The site on this myxobacterial carrier domain-containing protein posed a mixed chemical problem. Greasy side chains on helices and loops lay beside acids and small hydroxyl groups, so a binder had to cover nonpolar surface while accommodating its polar neighbors.

Target sequence: MDATSVNQALKGFITEKLLHGDGADLTDHTPLLEWEIVDSLAMVSLLTFVQKTFGVTIPDAEVSPRNFQSIEALQNLIVNVAQDRPEAADGDTNKGA

Starting nanobody: QVQLVESGGSLVQPGGSLRLSCAASGRSFISYDYGWFRQAPGKEREFVAAIRGKTGSTNYADSAKGRFTLSRDNTKNTVYLQMNSLKPDDTAVYYCAAFALMRVGGRLEFNMYWGQGTQVTVSS

Computed backbone of the complex, before any changes:
């Protein structure tokens, strides 16, 4: 999972769906929750986007303000969850053969 | 704490209609946003629709747009999902969720509560 690809996808989603194209000032550190760019409904929409785009299901326990406060925080969460997925789905198909 | 009880799931024929209800108990009903999710056999749970508690504005998944309508009754602390033009692909367990982003003690907290689910089956 490439962190740069995740970053660009998140910026694209937030700009288009939440800022209605007005994302010129959006940075990795923009306070998404404190500036109310992302509200609770948008957090749920982001979960759906991440699942569909990266095949990553964020555990309910990780759905938190700390992880959703910025693009950088959310990017890091996605990469970490993807790394913690057992490669077993891909690499463990060998144990079934 | 919020408790959610879904009802209204049943067996319907393709093209039929069904209304799901989600009764919320506990803290103030309008303090939460509410959503419907569904999980079909062998698939991950997916978003269907949500309504903002404060404004009543709605958001729908592409699969639901034009067919499903989410509404609420603040006097009964209940949200409804009206499902029309049902297809076999809509077969799933439907879950109600309540969620809110709140400031508690100077920090933001996100809370999400789930119902037990109600089965919708669309088949001939």
């Amino acid at each position: 999972m490439d962190a740069t690809s995740v970053n660009q996808a998140l910026k694209g989603f937030i700009t288009e769906k939440l800022l209605h194209g007005d994302g010129a000032d959006l940075t990795d550190h923009t306070p998404l929750l404190e500036w109310e760019i992302v509200d609770s409904l948008a957090m749920v929409s982001l979960l759906t986007f991440v699942q569909k785009t990266f095949g990553v299901t964020i555990p309910d326990a990780e759905v938190s303000p700390r992880n959703f406060q910025s693009i950088e925080a959310l990017q890091n969460l996605i990469v970490n969850v993807a790394q913690d997925r057992p490669e077993a789905a891909d690499g463990d198909t060998n144990k079934g053969a | 704490q919020v408790q959610l009880v879904e009802s209204g799931g049943s067996l319907v024929q393709p093209g039929g209609s069904l209304r799901l209800s989600c009764a919320a108990s506990g803290r103030s009903f309008i303090s939460y946003d509410y959503g419907w999710f569904r999980q079909a056999p062998g698939k991950e749970r997916e978003f269907v629709a949500a309504i903002r508690g404060k404004t009543g504005s709605t958001n729908y998944a592409d699969s639901a747009k034009g067919r499903f309508t989410l509404s609420r009754d603040n006097t009964k602390n209940t949200v409804y999902l009206q499902m029309n033009s049902l297809k076999p692909d809509d077969t799933a367990v439907y879950y109600c969720a309540a969620f809110a982003l709140m400031r508690v003690g100077g920090r933001l907290e996100f809370n999400m509560y789930w119902g037990q689910g109600t089965q919708v089956t669309v088949s001939s």

Positions are numbered sequentially along each chain, with no antibody scheme. All structures and changes in binding were predicted by computation, and none was checked by measurement.

## Variant 1: positions 50, 103 and 110

Swapping A to D at position 50, R to Y at 103 and F to L at 110 was computed to be unfavorable against the starting design. Binder residue 103 lost its salt bridge to target E34, and D50 put a charge beside target L41. The smaller L110 gave up target M43, V63 and P65 as the whole pose shifted, so no single swap could be blamed.

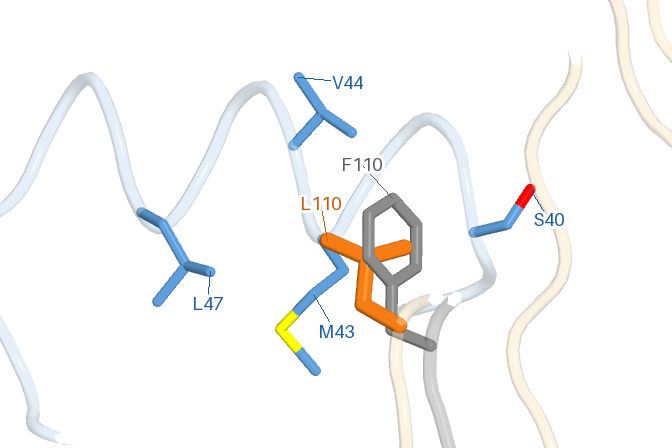
F to L at 110 near target S40, M43 and V44, with the old binder overlaid on the new pose (old side chain gray, new orange, target blue). Here and below, any dashes link polar atoms that lie close in one sampled model; the text goes by what most predictions agree on, which may be fewer bonds.

## Variant 2: positions 30, 99 and 112

The next swaps, I to G at position 30, F to W at 99 and M to W at 112, were computed to be favorable. In CDR3, W99 added a hydrogen bond to the target's S40 backbone, which phenylalanine's ring cannot donate. W112 lay against target V44, L47 and D60, where methionine had only grazed V44. Position 30 had no lasting contact either way. All three were carried forward.

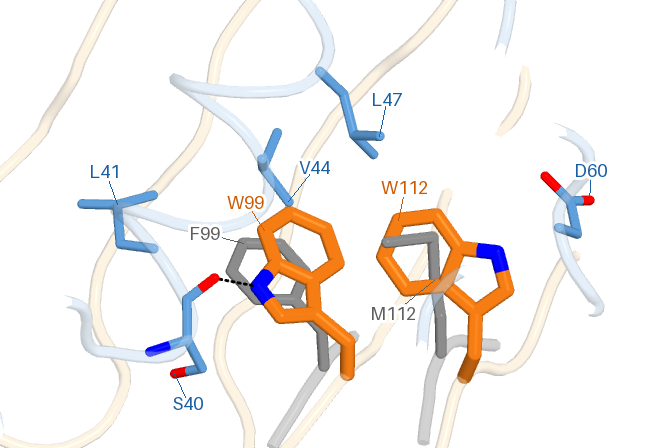
F to W at 99 and M to W at 112, with target S40, V44, L47 and D60.

## Variant 3: positions 55, 104 and 112

Against that new best, T to S at position 55, V to G at 104 and W to F at 112 were computed to be strongly unfavorable. F112 only brushed target V44 and no longer reached L47 or D60. Lost coverage was a plausible cause, although the other swaps, both without steady target contacts, could have altered the loops.

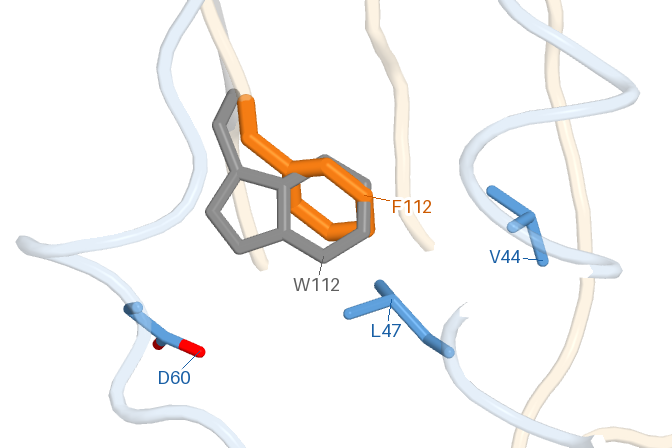
W to F at 112, with target V44, L47 and D60.

## Variant 4: position 52

R to D at position 52 was computed to be about neutral and was not kept. This CDR2 residue still touched target L41, but its salt bridge to D39 became a close approach of like charges. The contacts did not explain why that was tolerated.

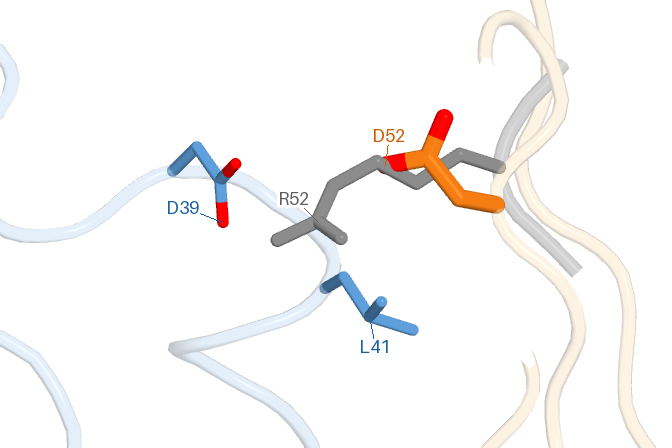
R to D at 52, with target D39 and L41.

## Variant 5: positions 34, 59 and 108

A favorable result was computed for Y to H at position 34, N to L at 59 and L to F at 108. L59 rested against target S45, where asparagine had made a hydrogen bond. F108 kept target L33 and P65 and also reached E34, while binder position 34 made no stable contact. Added nonpolar surface may have helped, and the three stayed together in the best design so far.

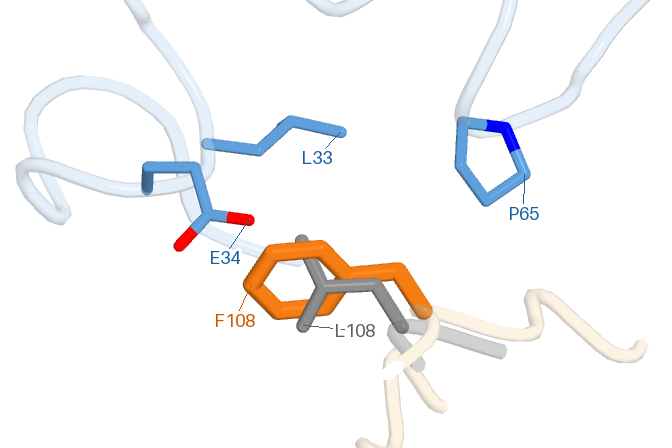
L to F at 108, with target L33, E34 and P65.

## Variant 6: positions 52, 59 and 110

Combining R to Y at position 52, L to E at 59 and F to V at 110 was computed to be highly unfavorable. The swaps removed the partner of target D39, charged a nonpolar position and shrank the side chain covering target M43, V63 and P65. No reliable binding arrangement emerged, so the new contacts were unknown.

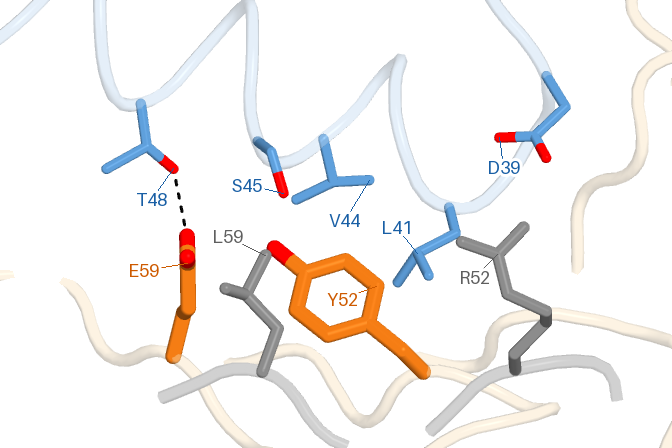
R to Y at 52 and L to E at 59, with target D39, L41 and S45.

## Variant 7: positions 52, 59 and 101

R to N at position 52, L to T at 59 and L to R at 101 also came out as strongly unfavorable in the computation. N52 lost the bridge to target D39. R101 hydrogen-bonded to the backbone of target L33 and V38 but left M43, and binder W112 slipped off V44. The new polar bonds apparently could not offset the losses.

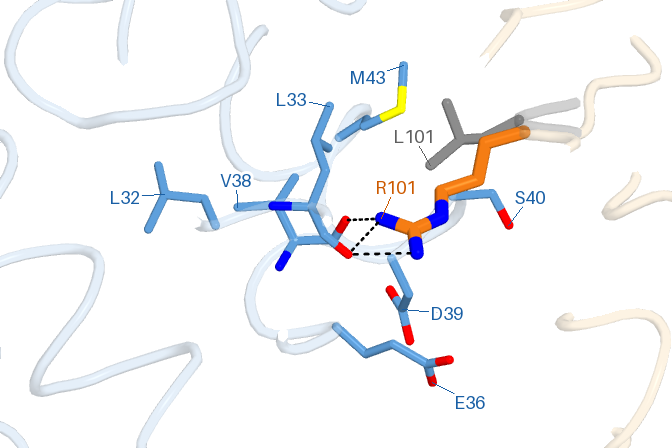
L to R at 101, with target L33, V38, D39 and M43.

## Variant 8: positions 103, 108 and 110

The computed effect of R to Y at position 103, F to L at 108 and F to I at 110 was very unfavorable. The binder gave up its salt bridge to target E34 and its rings around P65, and could not be placed with confidence. Leucine had served at 108 earlier, which pointed suspicion toward the other swaps.

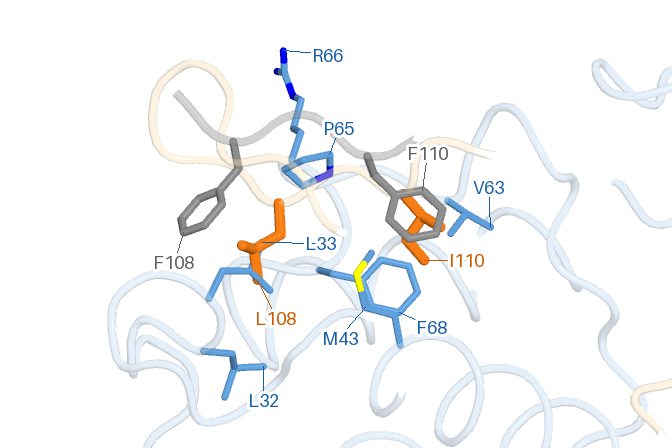
F to L at 108 and F to I at 110, overlaid on the earlier pose near target L33, M43 and P65.

## Variant 9: position 101

L to I at position 101 was computed to be favorable and was carried forward. Both isomers touched target D39, S40 and M43, but elsewhere binder F37 gained target V44, L59 gained L41 and F110 gained L33, while W112 lost V63. Isoleucine branches closer to the backbone, which may have settled CDR3 into a better overall fit.

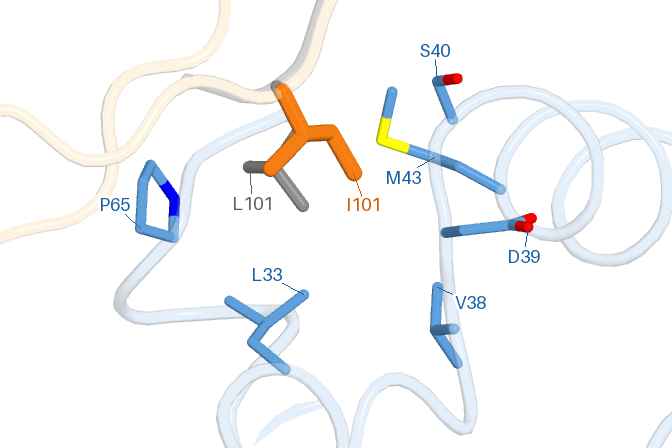
L to I at 101, with target D39, S40 and M43.

## Variant 10: position 52

Swapping R to Q at position 52 was computed to be unfavorable. Glutamine stayed against target L41 but could not form the salt bridge to D39. Since aspartate had been tolerated here in an earlier design, lost charge pairing was an incomplete explanation.

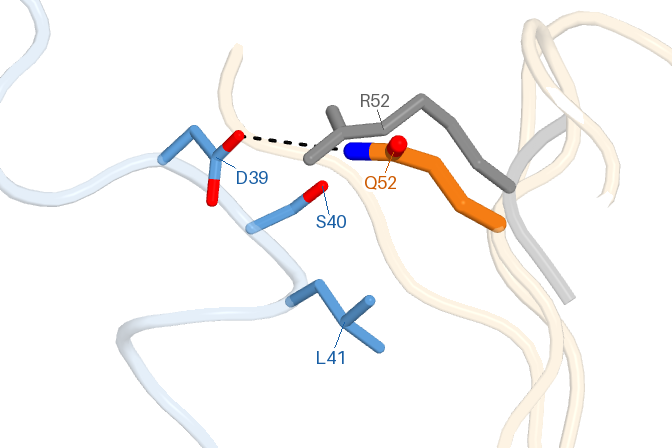
R to Q at 52, with target D39, S40 and L41.

## Variant 11: position 110

F to W at position 110 was computed to be sharply unfavorable. Tryptophan touched the same target residues: L33, M43, V63, S64, P65 and F68. However, binder D33 lost its bond to the L41 backbone, F37 left V44 and I101 left M43. The larger ring seemed to fit only by displacing the rest of the interface.

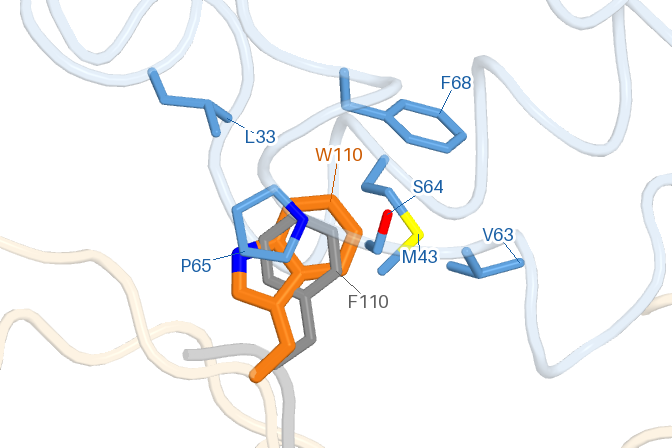
F to W at 110, with target L33, M43, V63, P65 and F68.

## Variant 12: position 33

For D to R at position 33, the computed change was strongly unfavorable. This CDR1 aspartate had accepted hydrogen bonds from target S40 and the L41 backbone. Arginine, a long donor, merely leaned on S40, and new hydrogen bonds elsewhere evidently did not compensate.

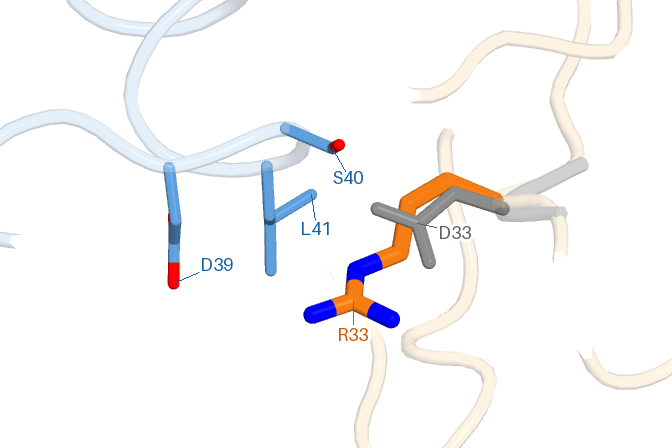
D to R at 33, with target D39, S40 and L41.

## Variant 13: positions 33, 59 and 108

Together, D to P at position 33, L to I at 59 and F to W at 108 were computed to be very unfavorable. Proline touched target S40 and L41 without hydrogen-bonding to either. I59 stayed on L41, while W108 lost E34. The result again suggested a need for an acceptor at 33, though the bulkier W108 may have contributed.

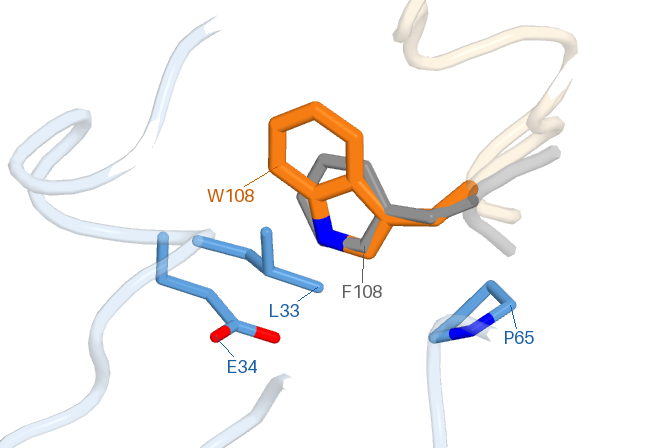
F to W at 108, with target L33, E34 and P65.

## Variant 14: position 108

F to I at position 108 made little computed difference, and phenylalanine stayed. Isoleucine covered the same target L33, E34 and P65, suggesting that this spot did not require an aromatic ring.

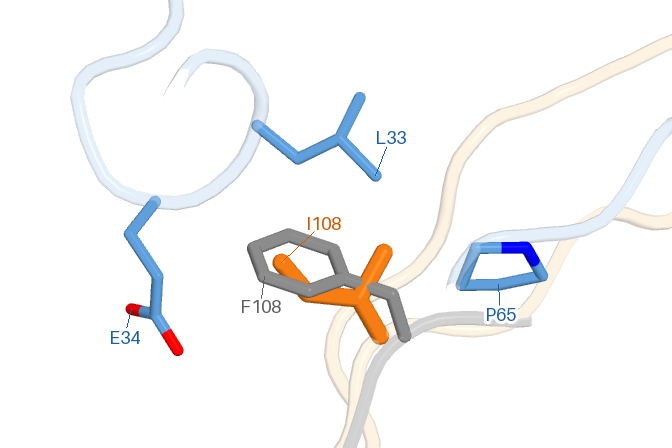
F to I at 108, with target L33, E34 and P65.

## Variant 15: position 99

Reverting W to F at position 99 was computed to be unfavorable. Phenylalanine touched target S40, L41 and V44 but lost the hydrogen bond to the S40 backbone, and binder L59 left L41. This isolated a benefit of tryptophan, probably owed partly to its ring NH.

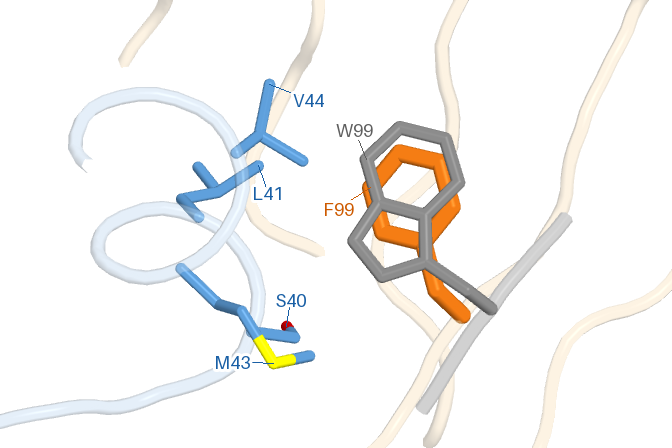
W to F at 99, with target S40, L41 and V44.

## Variant 16: position 109

The computation put E to V at position 109 at roughly neutral, so it was not adopted. Either side chain only skimmed target P65, which likely left its chemistry little to act on.

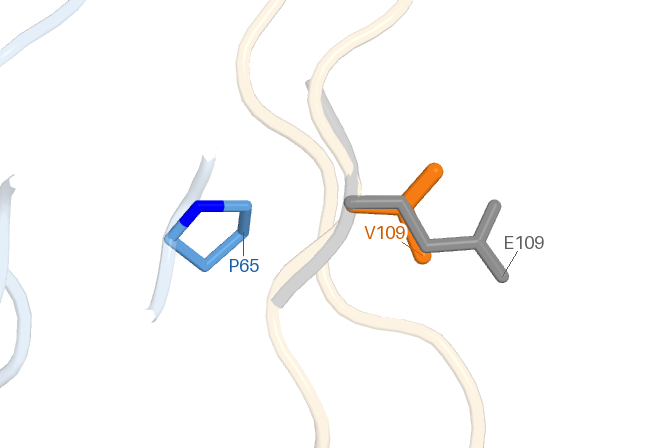
E to V at 109, with target P65.

## Variant 17: position 59

L to I at position 59 left predicted binding essentially unchanged, and leucine was retained. Both isomers lay against target L41. Binder D33 traded its hydrogen bond to the L41 backbone for simple contact, so that particular bond appeared dispensable.

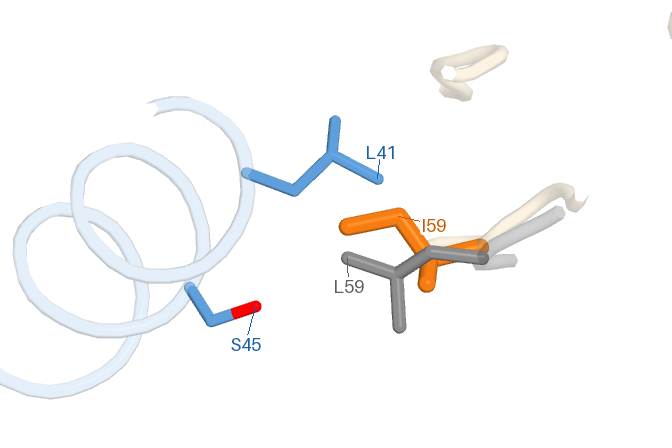
L to I at 59, with target L41 and S45.

## Variant 18: position 110

F to Y at position 110 was computed to be strongly unfavorable. The ring lost target L33 and F68, and binder F37 came off V44. The added hydroxyl was probably too bulky or too polar for this largely greasy pocket.

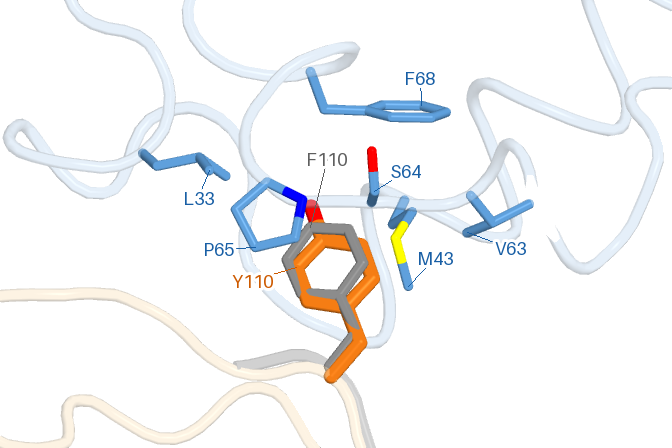
F to Y at 110, with target L33, M43, P65 and F68.

## What the target wanted

Variant 9 was the best design overall, with a confidently modelled interface and far better predicted binding than the start. It carried G30, H34, L59, W99, I101, F108 and W112.

Final nanobody: QVQLVESGGSLVQPGGSLRLSCAASGRSFGSYDHGWFRQAPGKEREFVAAIRGKTGSTLYADSAKGRFTLSRDNTKNTVYLQMNSLKPDDTAVYYCAAWAIMRVGGRFEFNWYWGQGTQVTVSS

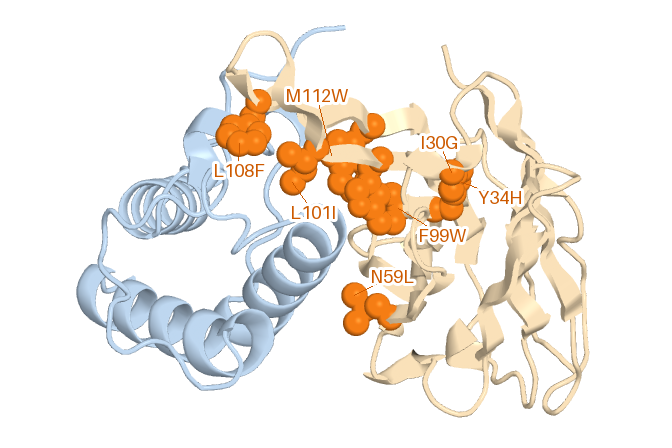
The final complex, with the target pale blue, the binder pale orange and the changed side chains as orange spheres.

The predictions favored a nonpolar CDR3 core with closely fitted shapes. Binder position 110 needed phenylalanine in the pocket around target L33, M43, V63, P65 and F68. Tryptophan was preferred at 99, where it bonded to the S40 backbone, and isoleucine beat leucine at 101. W112 covered target M43 and V44, though it was never tested alone. There was more latitude at 108 (F or I) and 59 (L or I).

Around that core, the predictions favored keeping binder D33 as a hydrogen-bond acceptor for target S40. R52 and R103 paired with target D39 and E34, but the evidence was mixed for the former and came only from combined swaps for the latter. The clearest things to avoid were a larger or more polar ring at 110, arginine at 33, phenylalanine at 99 and glutamine at 52.